Researcher: How does a nanobody grip a site that mixes greasy side chains with charged ones and exposed backbone? The target is a DUF2750 domain-containing protein from Alteromonadaceae.

Target sequence: MSQVEIIENEFCLQVAANQKLWTIQDEKGIPAPENSEKIRSMPFWSSHELAQAYISNASGYQAFQPLEIDWAVFAEKWAQGIHHDGLCVGLNWLAEQETNVDIEVAELVEKIKAAIKAKDAS

Starting nanobody: EVQLVESGGGLVQPGGSLRLSCAASGGTSILDWWGWFRQAPGKEREFVAAILTIDGSTAYADSVKGRFTISADNSKNTAYLQMNSLKPEDTAVYYCAKLYLNEPGDWGQGTLVTVSS

Modelled complex:
Amino acid sequence: MSQVEIIENEFCLQVAANQKLWTIQDEKGIPAPENSEKIRSMPFWSSHELAQAYISNASGYQAFQPLEIDWAVFAEKWAQGIHHDGLCVGLNWLAEQETNVDIEVAELVEKIKAAIKAKDAS
Amino acid sequence: EVQLVESGGGLVQPGGSLRLSCAASGGTSILDWWGWFRQAPGKEREFVAAILTIDGSTAYADSVKGRFTISADNSKNTAYLQMNSLKPEDTAVYYCAKLYLNEPGDWGQGTLVTVSS
Repeated sequence: MSQVEIIENEFCLQVAANQKLWTIQDEKGIPAPENSEKIRSMPFWSSHELAQAYISNASGYQAFQPLEIDWAVFAEKWAQGIHHDGLCVGLNWLAEQETNVDIEVAELVEKIKAAIKAKDAS
Repeated sequence: EVQLVESGGGLVQPGGSLRLSCAASGGTSILDWWGWFRQAPGKEREFVAAILTIDGSTAYADSVKGRFTISADNSKNTAYLQMNSLKPEDTAVYYCAKLYLNEPGDWGQGTLVTVSS
């Protein structure tokens, strides 16, 4: 299993379990820096602690605060907006990591739905 | 480009109330948000309150929590700031902004609020 697949699976399992995910915001809003493919990516974390660790350790992010989002609201509203604006989604970014994992929002939503179904069937 | 017009500022005594309005002529993303900011003479502009367009989530500066309430009417493309229990230290020019991601936001011209006995 590739590192990308591991990060995606862990993210999706945590969101399916908690029914929540986190982004970050400051007085200018939610960041969406360009990734290596020149596509803006809005970062999300599968726990408050992971979001807090990023803003504590990443250069230039100390003024941000975690923003908690219910999974249902993400799937119904945020995903639509992210897709409409041509953004992709960053998953559990780490401050010291040279390459972070990004994913298409429609693909992420389908993976989390599948993780929820798997959890409910057990 | 979005044009923003604030209104509702004025002179009020301590303990009084004012309601500020901000009407926008545009804004196309459900990922944007409304912000109210203020700047007193000789001070830096400071955050007051925010409301997200997408779900109505709010945030407030500690100095105004419990006294100020931000709201929005998305059908009228308008945000409001209800200011209660006003204090002299609330005296400032109040700016509304419509902000999107990390991009430069759209800002109004400001409306003066003076709290004085």

Modeller: It has to match each patch. Its hydrophobic side chains cover the target's helical Trp78, Gly81 and Ile82, while polar ones meet Asp85 and Arg40. All structures and outcomes here are computed predictions, and none has been measured.

Researcher: Taking that nanobody as the reference, what does Leu31Val/Trp33Leu do?

Modeller: It scores below the reference. In CDR1, Leu31 rests on target Trp78, Gly81 and Ile82, and Trp33 covers the target loop from Glu27 to Gly29. Smaller side chains may leave gaps, but the variant has no reliable pose.

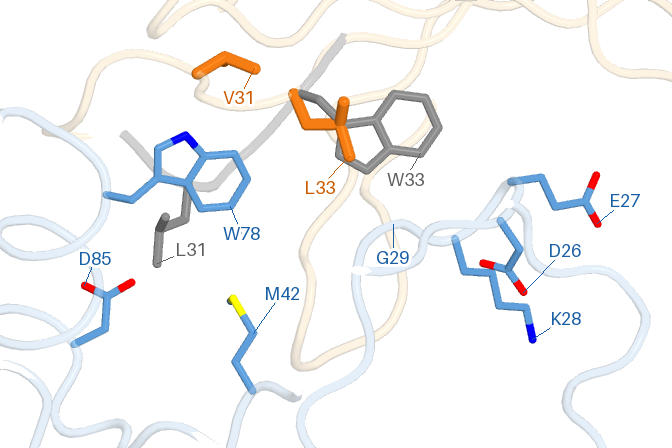
Leu31Val/Trp33Leu overlaid on the earlier pose, with old side chains gray, new ones orange and target residues, including Glu27 and Trp78, blue. In every panel, a dashed line is a polar contact in that particular model; some don't hold up in repeat predictions, and the text doesn't count them.

Researcher: And Leu52Asn/Ile54Thr in CDR2?

Modeller: That scores below the reference too. Both original residues lean on target Trp78, and Ile54 also meets target Lys77. The new contacts are uncertain, though polar groups plausibly suit that aromatic ring less well.

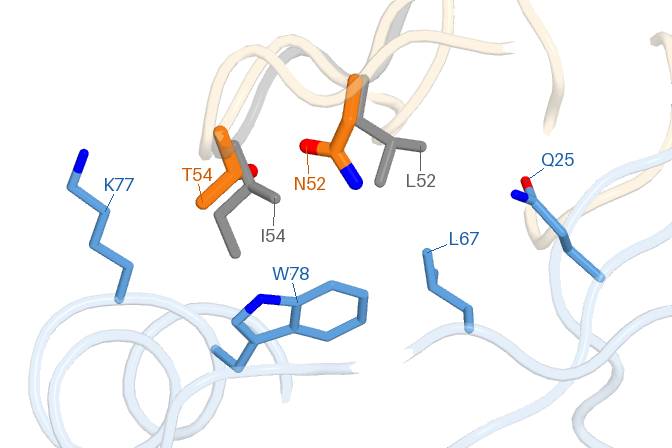
Leu52Asn/Ile54Thr overlaid on the earlier pose, near target Lys77 and Trp78.

Researcher: What about Tyr100Phe/Leu101Ile in CDR3?

Modeller: The pair scores below the reference, with no dependable placement. Tyr100 hydrogen-bonds to target Asp85, and Leu101 fits against target Ala32, Arg40 and Leu87. Losing the hydroxyl or moving the side-chain branch could each be responsible.

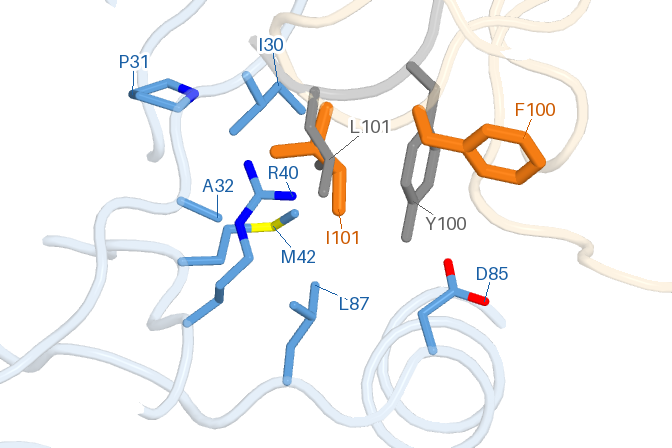
Tyr100Phe/Leu101Ile with target Ala32, Arg40, Asp85 and Leu87.

Researcher: How does Asp55Met/Asn102His fare?

Modeller: It scores below the reference. Asp55 only grazes target Val73 and Trp78, and Asn102 brushes the target loop around Gly29. Such light contacts, without a trustworthy new pose, leave the drop unexplained.

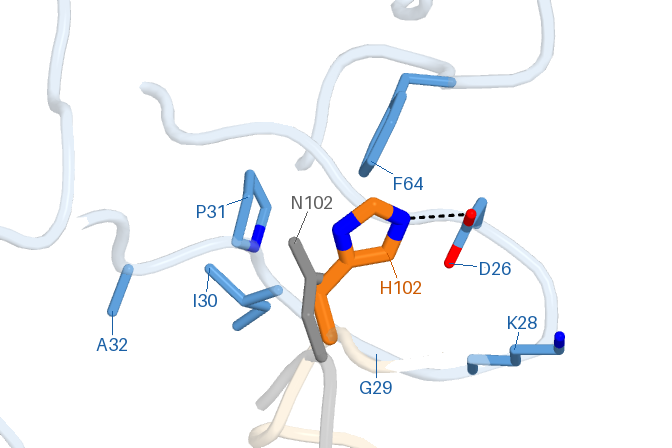
Asn102His beside target Asp26, Gly29 and Phe64.

Researcher: And Ile54Leu/Asn102Leu?

Modeller: This round also scores below the reference. One change reshapes the side chain facing target Lys77 and Trp78, and the other removes an amide near the target's loop backbone. Either might matter, as the variant's position is unresolved.

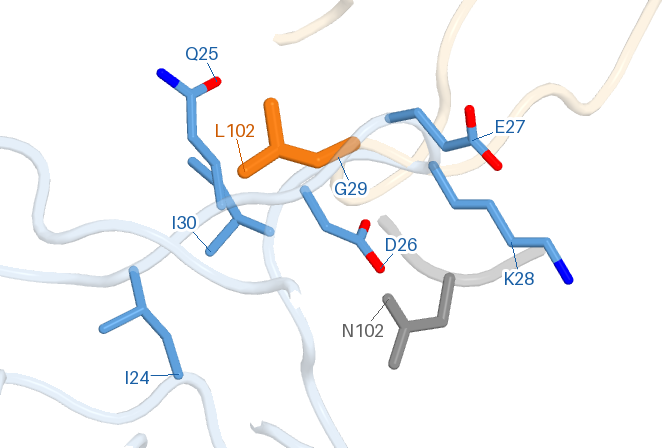
Asn102Leu overlaid on the earlier pose, along target Ile24 to Ile30.

Researcher: How does Leu101Trp/Asn102Gln do?

Modeller: It scores below the reference and cannot be placed reliably. Both side chains grow, which may crowd Leu101's seat on target Ala32, Arg40 and Leu87, or the target loop beside Asn102.

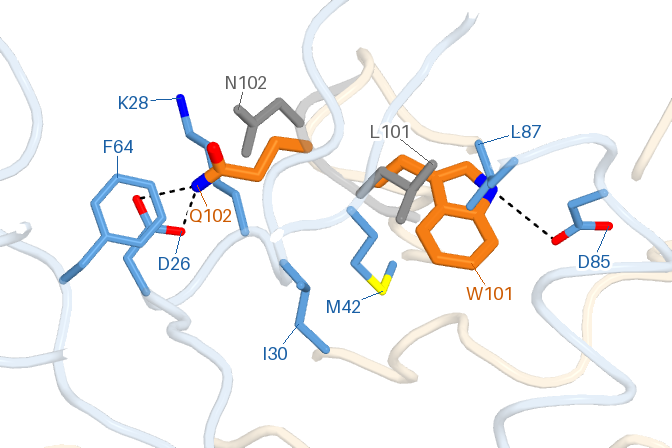
Leu101Trp/Asn102Gln among target Asp26, Ile30, Met42 and Leu87.

Researcher: What happens with Ile54Val alone?

Modeller: It scores far above the reference and replaces it. Valine, one carbon smaller, keeps the contacts with target Lys77 and Trp78. Binder Asp55 gains a hydrogen bond to Trp78, and binder Asn102 gains one to the backbone of target Gly29. The trim seems to let the nanobody seat better.

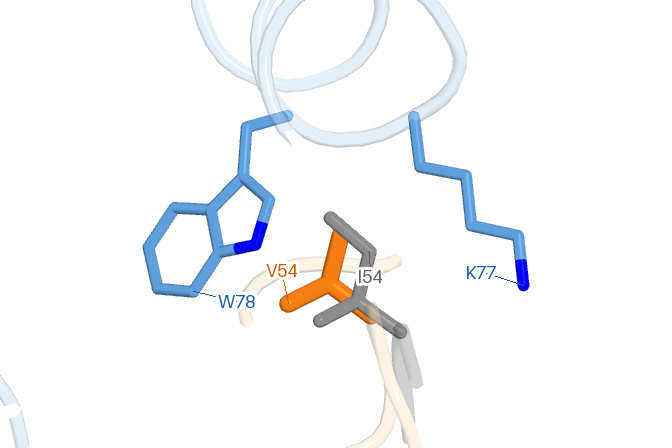
Ile54Val against target Lys77 and Trp78.

Researcher: With Val54 in place, what does Ile30Ser/Glu103Asp do?

Modeller: It scores above the reference, and both changes stay. Binder Ile30 lies against target Gly81, which serine hardly reaches. Asp103 keeps the salt bridge to target Arg40 but loses glutamate's packing there, and binder Asn102 loses a backbone hydrogen bond to target Lys28. These contacts do not explain the gain.

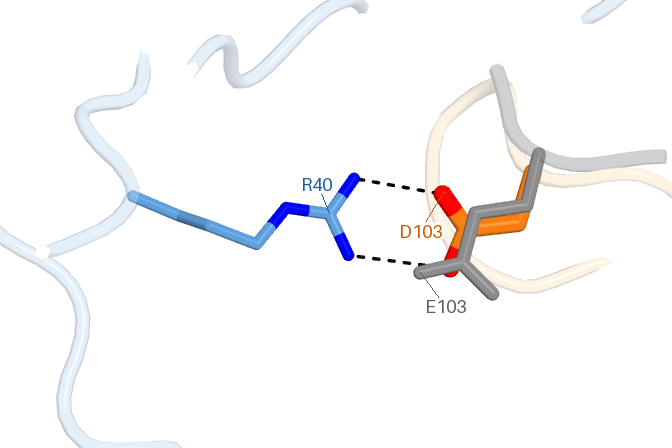
Glu103Asp beside target Arg40.

Researcher: And Ser29Thr/Asn102Ala?

Modeller: That scores far below the reference. Binder Ser29 hydrogen-bonds to target Asp85, while Asn102 pairs backbones with target Ile30 and rests on target Pro31. No clear pose emerges, so the added methyl and the lost amide are both suspects.

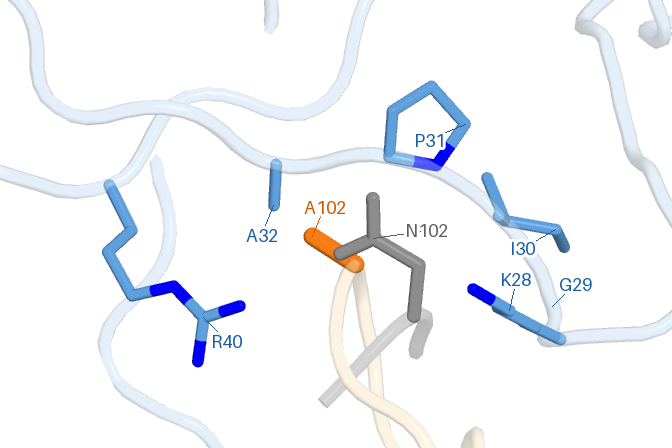
Asn102Ala along target Lys28 to Ala32.

Researcher: What about Leu31Phe/Leu52Phe?

Modeller: Together they score below the reference. Phe31 adds target Met42 and Trp78 to the existing contacts with Gly81 and Ile82, and Phe52 reaches target Ile30 as well as Trp78. However, binder Phe47 leaves target Glu27, and Asn102's backbone bond moves from target Ile30 to Lys28. The added bulk may shift the nanobody.

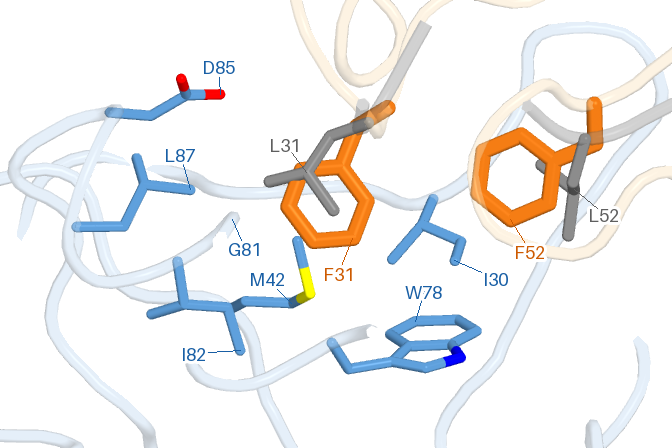
Leu31Phe/Leu52Phe among target Ile30, Met42, Trp78 and Ile82.

Researcher: How does Val54Ile/Leu101Ile compare?

Modeller: It scores far below the reference, without a credible pose. Restoring isoleucine beside target Lys77 and Trp78 probably undoes the earlier gain, and Ile101 may add a cost near target Leu87.

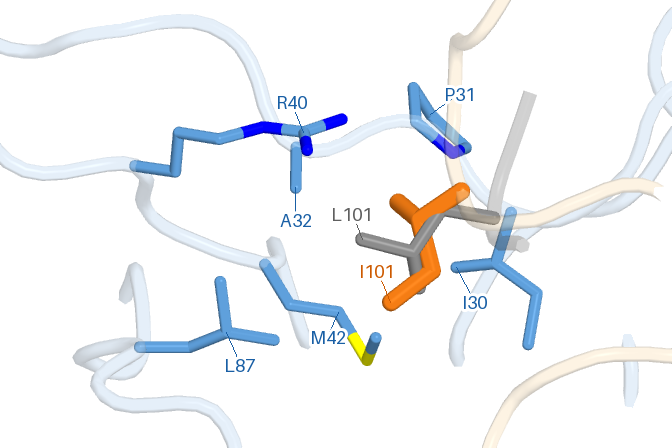
Leu101Ile near target Ala32, Arg40 and Leu87.

Researcher: And Leu101His/Asn102Asp?

Modeller: This pair scores far below the reference as well. Histidine brings polarity where leucine meets target Ala32 and Leu87, and aspartate puts a charge near the target's backbone carbonyls. Both could be unfavorable, though the new contacts are unknown.

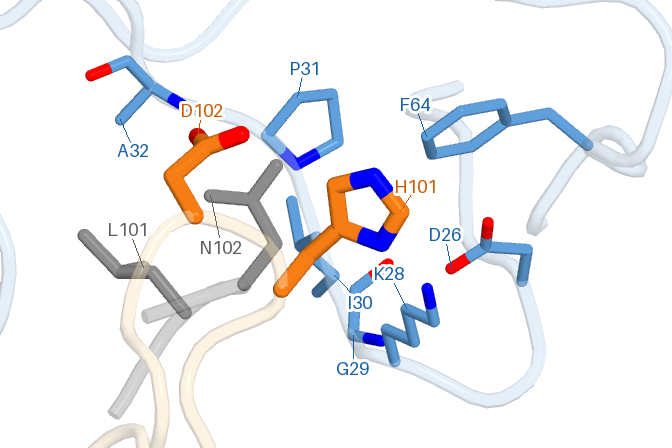
Leu101His/Asn102Asp overlaid on the earlier pose, by target Asp26, Pro31 and Ala32.

Researcher: What does Leu31Met/Leu101Ile give?

Modeller: A design that scores far below the reference. Met31 adds contacts with target Met42, Trp78 and Asp85, but Ile101 trades packing on target Arg40 and Leu87 for target Ile30 and a backbone bond to Arg40. Binder Ser29 loses target Asp85, and Asn102 loses target Ile30 and Pro31. The gains apparently fail to compensate.

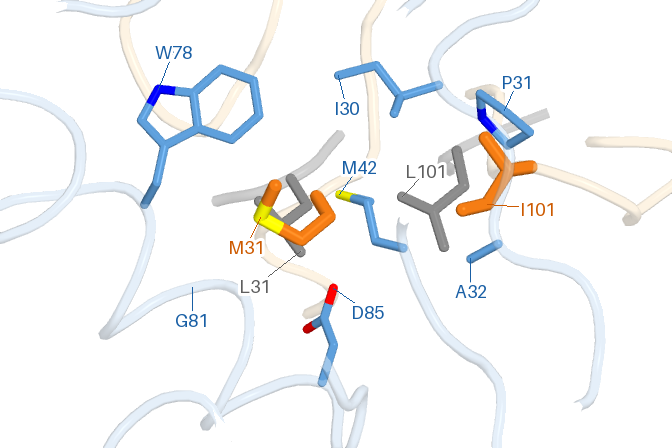
Leu31Met/Leu101Ile with target Ile30, Ala32, Met42 and Asp85.

Researcher: And Leu101Tyr/Asp103Lys?

Modeller: It scores far below the reference. Tyr101 leaves leucine's seat for target Lys28 to Pro31 and Phe64. Lys103 loses the salt bridge to target Arg40, which probably repels it, and binder Tyr100 lets go of target Asp85.

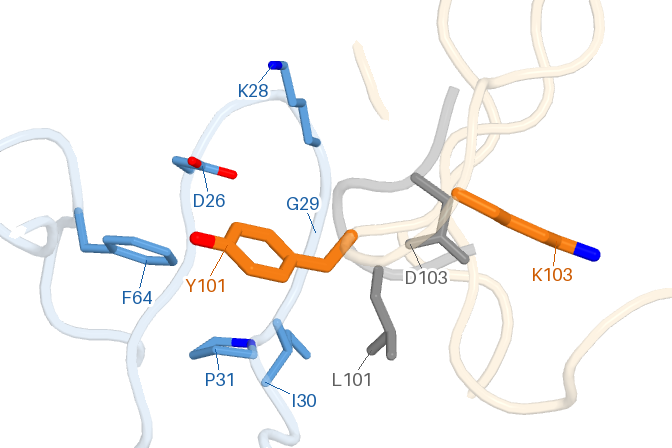
Leu101Tyr/Asp103Lys near target Pro31 and Phe64, with the old binder overlaid on the new pose.

Researcher: What about Leu31Thr by itself?

Modeller: That single change scores far below the reference and leaves the pose uncertain. Leu31 lies against target Gly81 and Ile82. Glycine leaves room on a helix face, and threonine is probably too short or too polar to fill it.

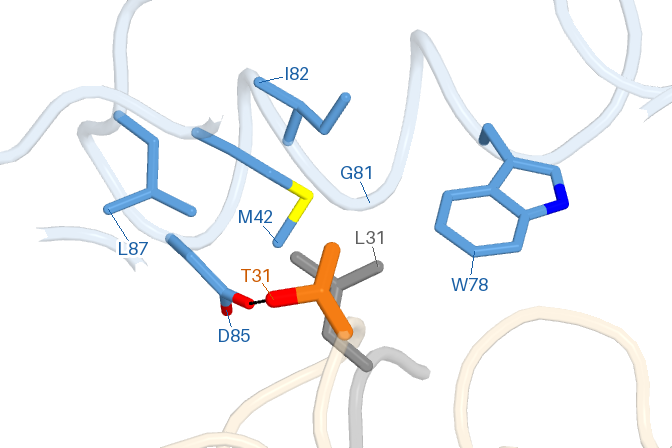
Leu31Thr facing target Trp78, Gly81 and Ile82.

Researcher: And Leu31Phe/Thr53Val?

Modeller: This scores above the reference, so both changes carry forward. Phe31 keeps target Gly81 and Ile82 and adds Met42, Trp78 and Leu87, while binder Asn102 regains its backbone bond to target Lys28. Binder residue 53 makes no lasting contact in either form. The Phe31 ring plausibly fills a hydrophobic hollow, but it is never tried alone and scores below the reference when paired with Leu52Phe, so it cannot take sole credit.

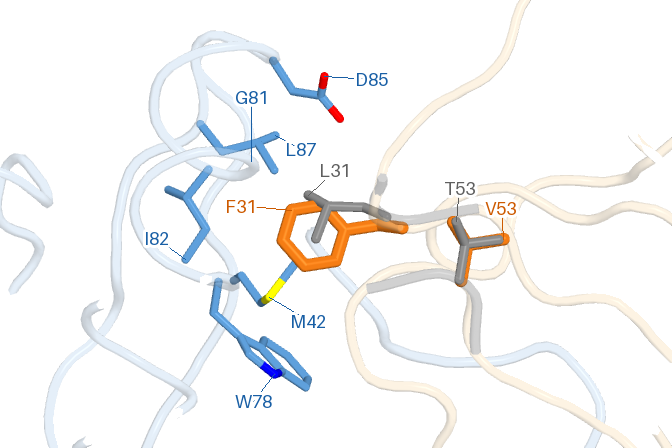
Leu31Phe/Thr53Val with target Met42, Trp78, Ile82 and Leu87.

Researcher: How about Leu52Trp/Asn102Tyr?

Modeller: It scores far below the reference. Leu52 sits against target Ile30 and Trp78, and Asn102 now hydrogen-bonds to target Asp26 and the backbone from Lys28 to Ile30. Large rings may not fit either place, though no firm pose shows this.

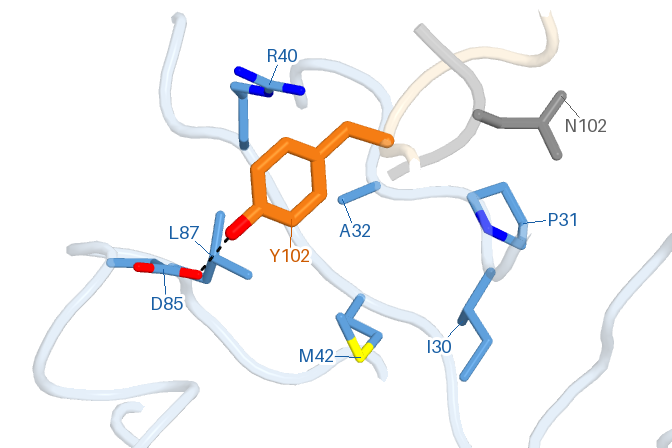
Asn102Tyr near target Ile30, Pro31 and Arg40.

Researcher: Which design comes out best?

Modeller: The one carrying Ile30Ser/Leu31Phe/Thr53Val/Ile54Val/Glu103Asp. It scores far above the start, and its interface is predicted with confidence.

Final sequence: EVQLVESGGGLVQPGGSLRLSCAASGGTSSFDWWGWFRQAPGKEREFVAAILVVDGSTAYADSVKGRFTISADNSKNTAYLQMNSLKPEDTAVYYCAKLYLNDPGDWGQGTLVTVSS

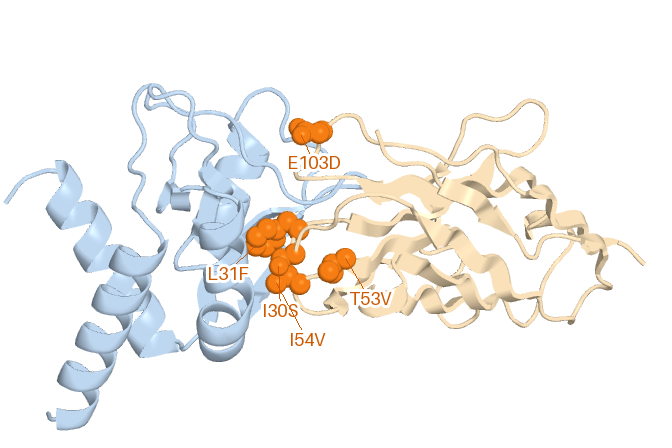
The final complex, with the target pale blue, the binder pale orange and changed side chains as orange spheres.

Researcher: So what does this target want from a binder?

Modeller: The predictions favor carefully sized hydrophobic side chains around target Trp78: a large one at binder position 31, leucine at 52 and compact valine at 54, the only gain traced to a single change. Binder Trp33 covers the target loop near Glu27, and Leu101 fits between target Ala32, Arg40 and Leu87.

They also favor matched polar partners: binder Ser29 and Tyr100 for target Asp85, Asp55 for target Trp78, an acid at 103 for target Arg40, and Asn102 for the target's loop backbone.

They disfavor threonine at 31 and isoleucine at 54. Replacing Leu52, Leu101 or Asn102, or making 103 positive, also looks best avoided, although that evidence comes only from paired changes.